# Editing a minibinder against an IS110-like transposase protein

The target is a bacterial transposase IS110-like N-terminal domain-containing protein.

Target sequence: MSKEISMKKSSRMSVIHPHAAGVDIGAEFHVVAVPPDADAAPVRTFQRFTADLHRMSDWLKTCHITTIAMESTGVYWLPAFEIPEAAGFNVILVNAREAKNVPGRKTDVNDAQWLQKLHSFGLLRASFRPEHDISVLRSYLR

Starting binder sequence: SEEMEKLYENVLYYFRLYEGLALLIAQETELKDLDKFVEDVAKALLKEKDVKKYFKKNPEKKEKMIKKFKKSLKKRLKEVQQ

Folding the sequences together gives this model.
Amino acid sequence: MSKEISMKKSSRMSVIHPHAAGVDIGAEFHVVAVPPDADAAPVRTFQRFTADLHRMSDWLKTCHITTIAMESTGVYWLPAFEIPEAAGFNVILVNAREAKNVPGRKTDVNDAQWLQKLHSFGLLRASFRPEHDISVLRSYLR
Amino acid sequence: SEEMEKLYENVLYYFRLYEGLALLIAQETELKDLDKFVEDVAKALLKEKDVKKYFKKNPEKKEKMIKKFKKSLKKRLKEVQQ
């Protein structure tokens, strides 16, 4: 009885972070995904400017997001990390490029939705040392 | 060495990541050829920079660790697909 229940559980992946968002940092726009049931429009785009990043943070709060996975696109342009972190989100910087090549991945989801899914299942960890990279970024943001 | 321990921790992370990714796919998609899928996942795992670096420095460990990964993954994939 208990053996059958344990066996089924140990093989399947389950959601670890139900309030996770994914952010694909782009050259012109950030694409942001929340859980599909958290908003009627769970994928939105935001500009790179400070006011837009505050609007992004505000929207994420309405979706009850607590943790954000972002793909880093460059060291010098990470205000997208600092503004949500200051707003109280747990933010991790990830490198998910190799994960895009996993065999059998469906290609009908965008990169932000993919990051959101991976983060919700607890499969991502920080690939940067934010303390070091953020210090360099701060010197350019003055 | 501290550097080798950190590299090994990264390798274990990638092993866990690729296993999790494969299981997520199997939970949502019927796999037609399980053996081929397991081989393809292992090939993708071996493309990771830190995994390549670790096995270059520890070539005697590669066959055993990859065989164990494939065996464990195949067992879990069968359970998810049933």

Every structure and every effect on binding described here is a computed prediction, not a measurement.

1. If you make E28->Q in the starting binder, predicted binding drops sharply. E28, on helix 1, forms a salt bridge with the target's K117. Glutamine is nearly the same size but neutral, and with it the binder can no longer be placed reliably on the target. That suggests the negative charge itself matters here. The starting sequence remains the working design.

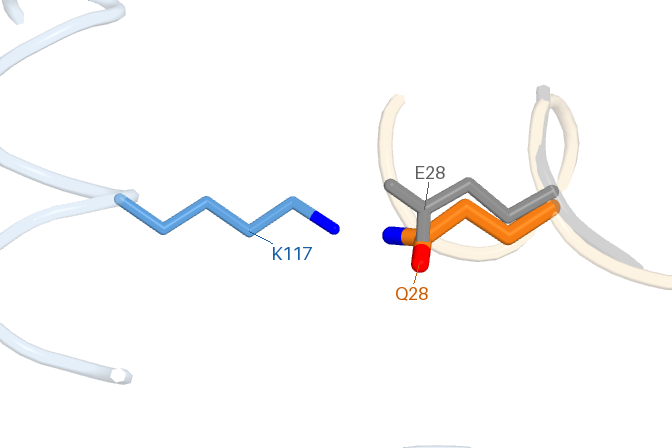
E28->Q laid onto the earlier design's pose near target K117, with the old side chain in gray, the new one in orange and target residues in blue. In every panel, a dashed line is a polar contact in that particular model; the text goes by what most predictions agree on, which may be fewer bonds.

2. The Y13->D candidate has far lower predicted affinity than the working design. Y13, on helix 1, hydrogen-bonds to the backbone of target L123 and rests against target R125. Aspartate might seem a good partner for arginine, yet no dependable complex emerges. It probably lacks the reach and broad surface of the ring, and Y13 stays.

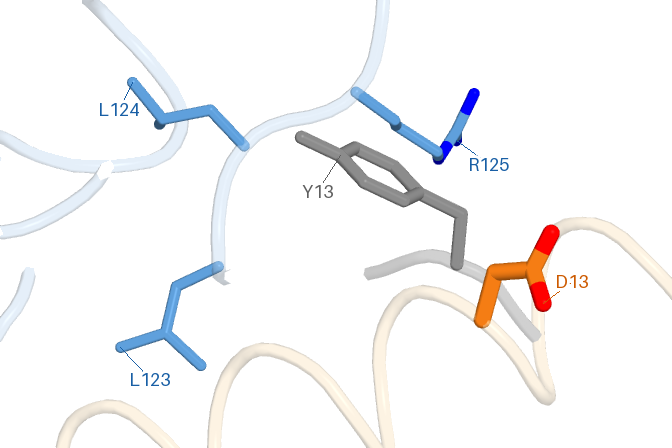
Y13->D beside target L123, L124 and R125.

3. What G20->V does is greatly reduce predicted binding. G20, on helix 1, only grazes target M13 and L123, and the valine candidate has no clear binding arrangement. A glycine with little contact can look like room to fill, but here its small size likely lets the helix sit close to the target. G20 is kept.

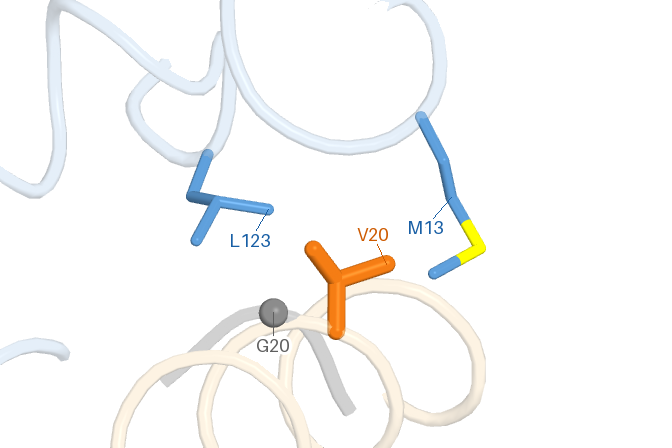
G20->V beside target M13 and L123.

4. Y18->F with E48->L is a large predicted improvement. On helix 1, Y18 lies against target V102, whereas F18 just brushes target E98. In a binder loop, E48 holds its negative charge close to that same E98, and leucine keeps the contact without the charge. Relief of repulsion is a plausible reason, though neither edit is tested alone. Both enter the working design.

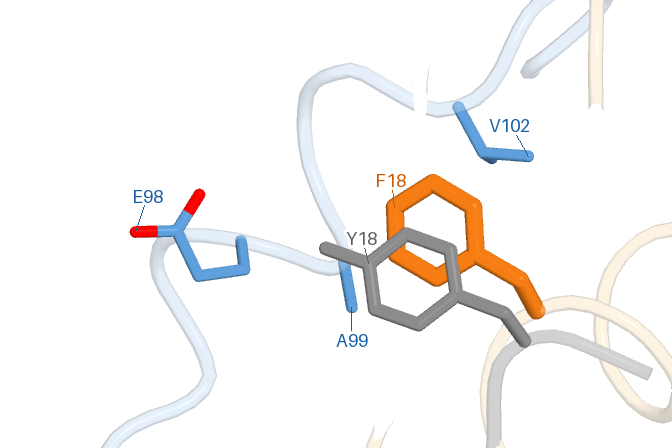
Y18->F with target E98, A99 and V102.

5. Make R76->K, and modelled binding goes down. From helix 4, R76 leans on target S11 and hydrogen-bonds to its backbone, while lysine hardly reaches that serine. The positive charge is unchanged, so arginine's length and hydrogen-bonding group seem to be what count. The working design keeps R76.

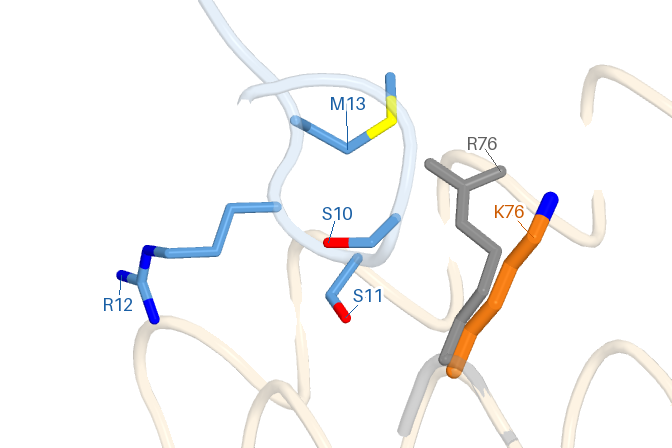
R76->K near target S10, S11, R12 and M13.

6. The D40->L candidate has lower computed affinity than the working design. Both side chains, on helix 2, sit against target P103, so the contacts do not explain the loss. Placing a more hydrophobic residue beside a proline is not automatically a gain. D40 stays.

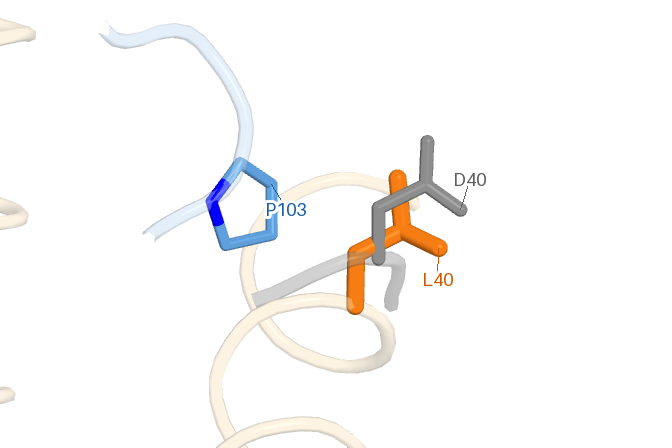
D40->L beside target P103.

7. The effect of Q27->E is to reduce predicted binding. Q27, on helix 1, touches target R12 and M13 and hydrogen-bonds to the M13 backbone. Glutamate keeps that bond and the R12 contact but stops packing against M13, and binder I25 loses touch with target V102. A charge complementary to R12 apparently does not repay the lost packing, and the edit is dropped.

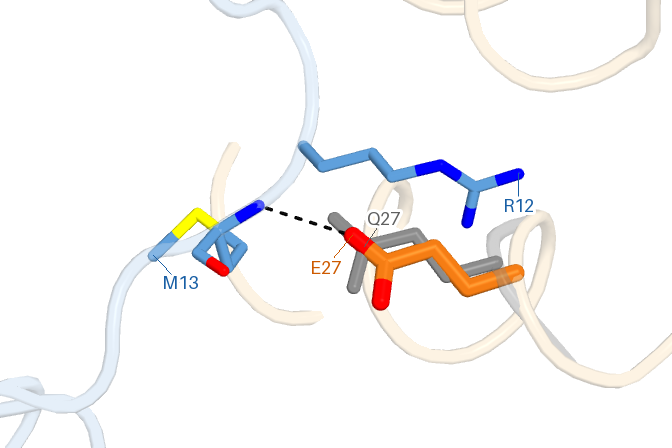
Q27->E with target R12 and M13.

8. L23->E with F37->W is a probable impairment, by prediction. On helix 1, E23 keeps leucine's contact with target M13, bonds to its backbone and also reaches target R12. On helix 2, W37 still covers target P103 and adds a hydrogen bond to its backbone. However, binder Q27 loses its bond and packing with M13, and binder Y13 loses its bond to target L123. The new contacts may come at the expense of existing ones, but neither edit can be blamed alone. Neither is kept.

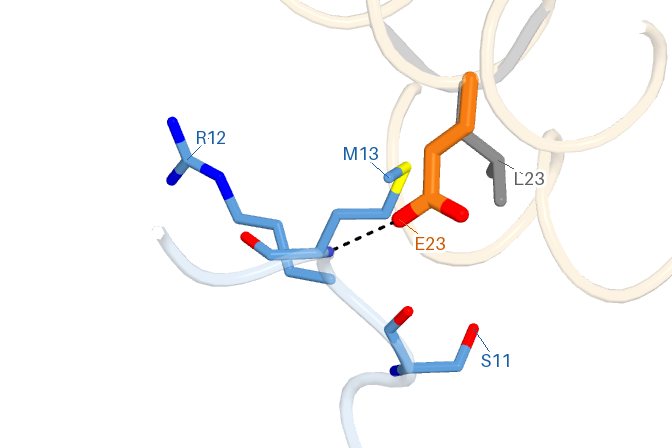
L23->E near target S11, R12 and M13.

9. If you make R76->Q, expected binding falls. Glutamine stays against target S11 but lacks arginine's hydrogen bond to the backbone there. Lysine also lacks this bond, so charged and neutral replacements alike point to it as a likely contribution of R76, which remains in place.

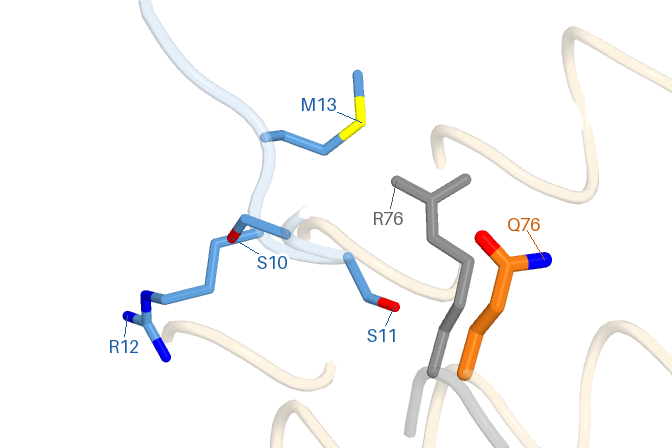
R76->Q near target S10, S11, R12 and M13.

10. For the L24->P candidate, predicted affinity is far below that of the working design. L24 nestles against target M13 and F121, while the proline version yields no trustworthy complex. Proline lacks the backbone hydrogen that a helix uses for bonding, so it probably distorts helix 1 as well as removing a hydrophobic contact. L24 is retained.

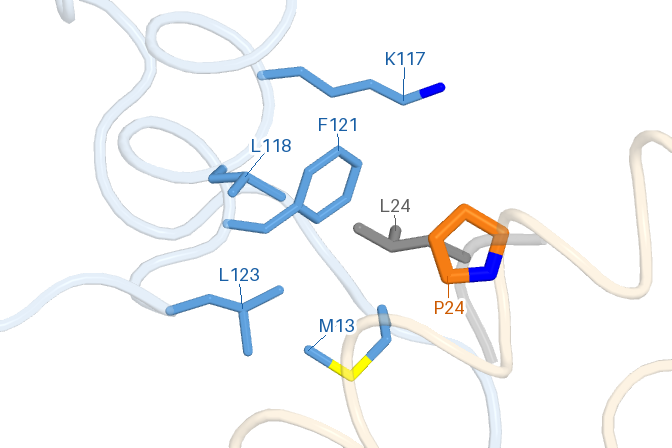
L24->P laid onto the earlier design's pose, with target M13, K117, L118, F121 and L123.

11. What F37->Y does is boost predicted binding. Tyrosine preserves the ring's contact with target P103 and adds a hydrogen bond to that residue's backbone. The gain plausibly comes from adding a bond with little change in shape. Tryptophan makes such a bond too, but it is bulkier and appears only alongside L23->E, so its own effect is unknown. Y37 joins the working design.

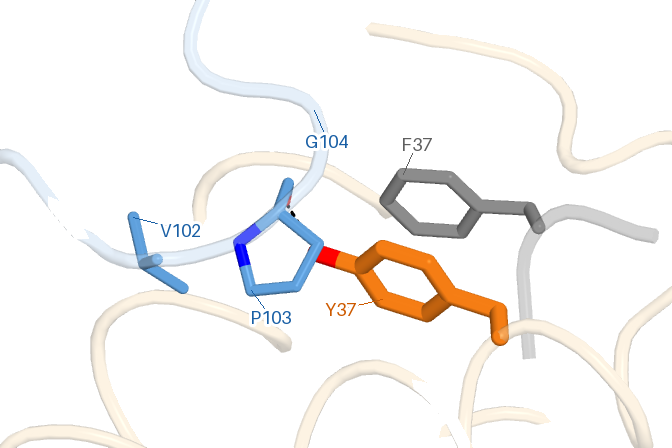
F37->Y beside target V102, P103 and G104.

12. L24->I is a probable wash for predicted binding. In the current working design, L24 meets target M13, F121 and L123; isoleucine keeps M13 and F121 but not L123. The position appears to tolerate a differently branched hydrophobic side chain, in contrast to proline. With no gain, L24 stays.

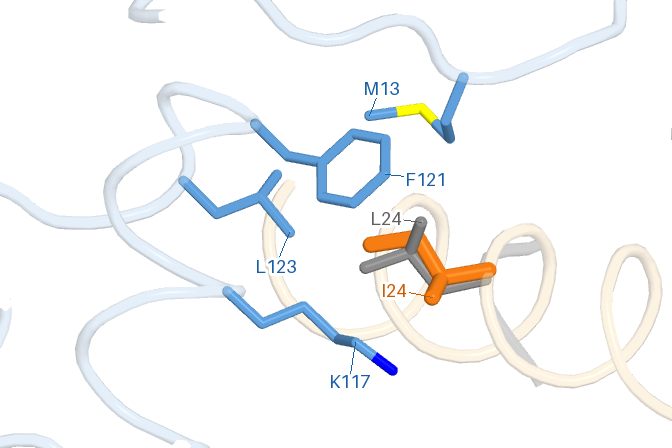
L24->I among target M13, K117, F121 and L123.

13. Make V80->I, and computed binding stays about where it is. Valine and isoleucine at this site near the end of helix 4 both lie against target S11 and R12. The extra carbon finds no new partner, which fits the flat result. The working design keeps V80.

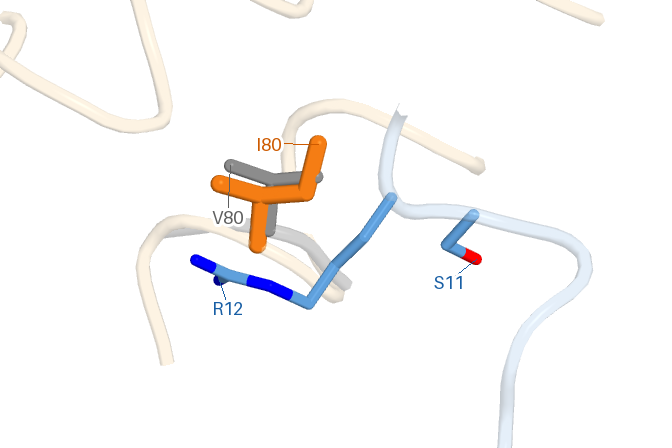
V80->I beside target S11 and R12.

14. The R16->T candidate is similar to the working design in predicted affinity. R16, on helix 1, only skims target G122 at this stage, and threonine makes no consistent contact with the target. There seems to be little to lose here, unlike at binder R76. The edit is not carried forward.

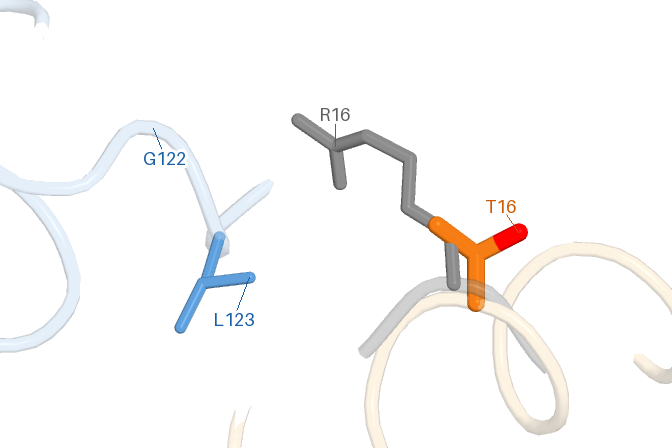
R16->T near target G122 and L123.

15. What I25->R does, basically, is leave predicted binding as it was. I25, on helix 1, touches target V102 and G104. Arginine gives up V102, stays against G104 and hydrogen-bonds to its backbone. The added bond and the lost hydrophobic contact may roughly cancel, and I25 is kept.

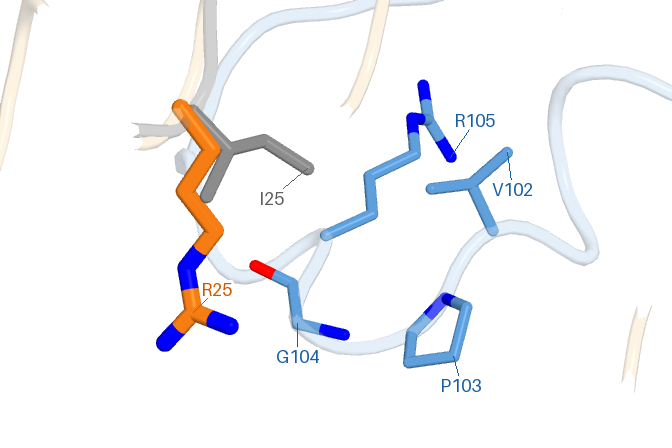
I25->R with target V102, P103, G104 and R105.

16. N10->D is predicted to make little difference on this target. On helix 1, the hydrogen bond from N10 to target R125 becomes a salt bridge. That sounds stronger, but charged groups pay more to shed their surrounding water, which may offset the attraction. N10 remains.

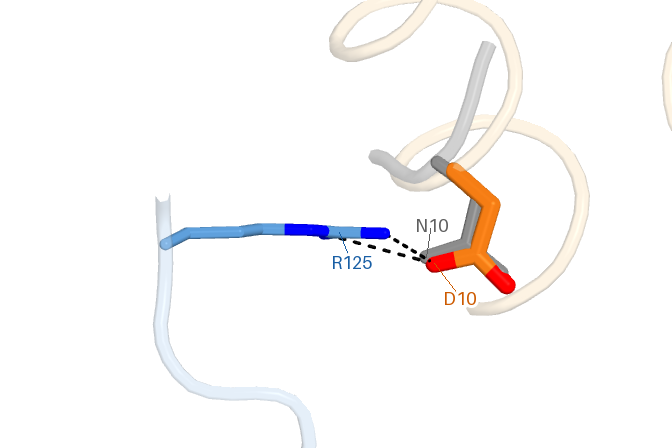
N10->D beside target R125.

17. If you make K6->R and E28->R together, modelled binding falls steeply. K6, on helix 1, has no lasting target contact, whereas E28 pairs with target K117. With both edits, the binder finds no convincing position on the target. A positive charge facing K117 is the likelier cause, given the result of E28->Q, although K6->R is not tested separately. Both edits are discarded.

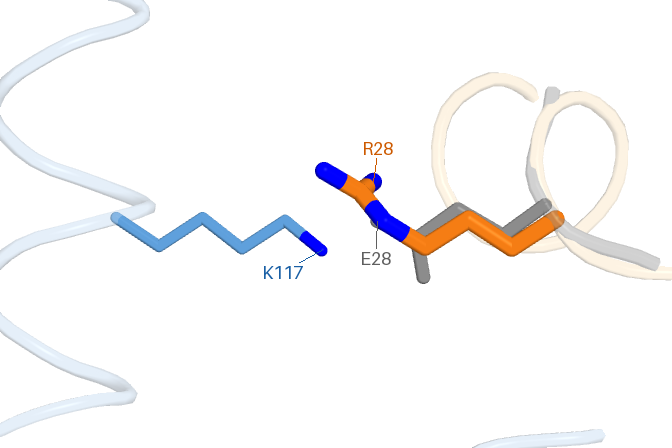
E28->R laid onto the earlier design's pose near target K117.

18. The L21->I candidate has higher predicted affinity than the working design. L21, on helix 1, fits among target A99, V102, W114, L118 and L123, and isoleucine keeps all but L123. Binder Y13 gains contact with target L124 while losing its bond to the L123 backbone, and binder F18 and I25 lose contact with target E98 and V102, respectively. Isoleucine's shape may suit this hydrophobic patch better, but the contacts alone do not explain the gain. I21 is adopted.

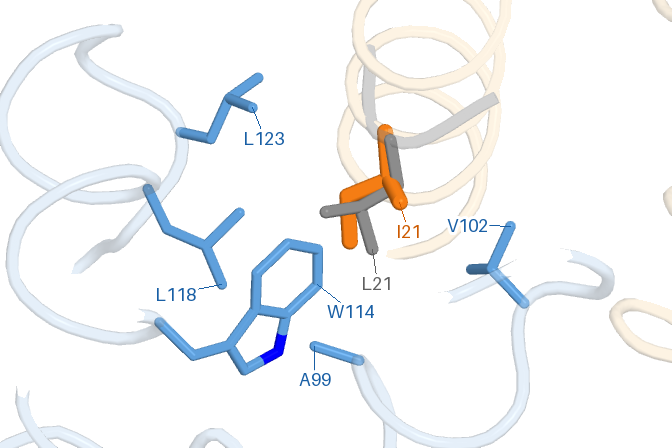
L21->I among target A99, V102, W114, L118 and L123.

The best design overall carries Y18->F, L21->I, F37->Y and E48->L. It is predicted to bind far better than the starting binder, and its interface is modelled with confidence.

Final binder sequence: SEEMEKLYENVLYYFRLFEGIALLIAQETELKDLDKYVEDVAKALLKLKDVKKYFKKNPEKKEKMIKKFKKSLKKRLKEVQQ

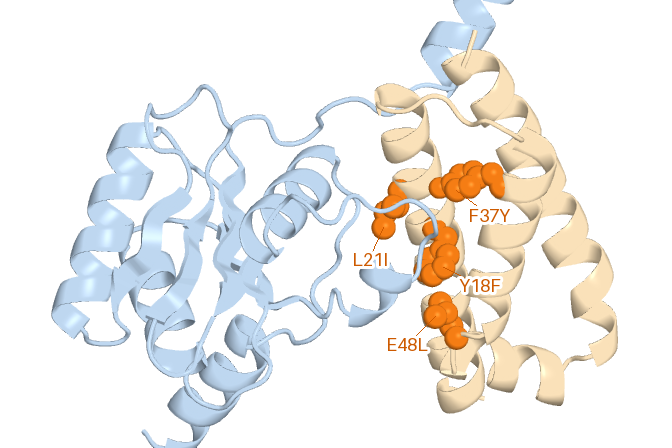
The whole final complex, with the target in pale blue, the binder in pale orange and the side chains that differ from the start as orange spheres.

Against this target, the predictions favor a hydrophobic face on binder helix 1 with a negative charge at one end. Isoleucine is preferred to leucine at position 21, against target A99, V102, W114 and L118, while either serves at position 24, against target M13 and F121. Binder L17 and F18 extend that face. Position 28 favors glutamate opposite target K117, position 13 favors tyrosine against target L124 and R125, and position 20 does far better as glycine than as valine.

Around this core, the predictions favor side chains that both lie against the target and hydrogen-bond to its backbone: binder Y37 at target P103, binder Q27 at target M13, and binder R76 at target S11. They also favor keeping aspartate at binder position 40, and an uncharged leucine at 48 beside target E98, at least in combination with F18. Binder positions 10, 16, 25 and 80 accept the replacements tried without a clear change.

The predictions argue against neutralizing E28, and probably against like charges facing target K117 or E98. They also disfavor proline within helix 1, added bulk at G20, and the shorter side chains tried at Y13 and R76. A new hydrogen bond or salt bridge does not by itself raise predicted affinity, so weigh each one against the contacts it displaces.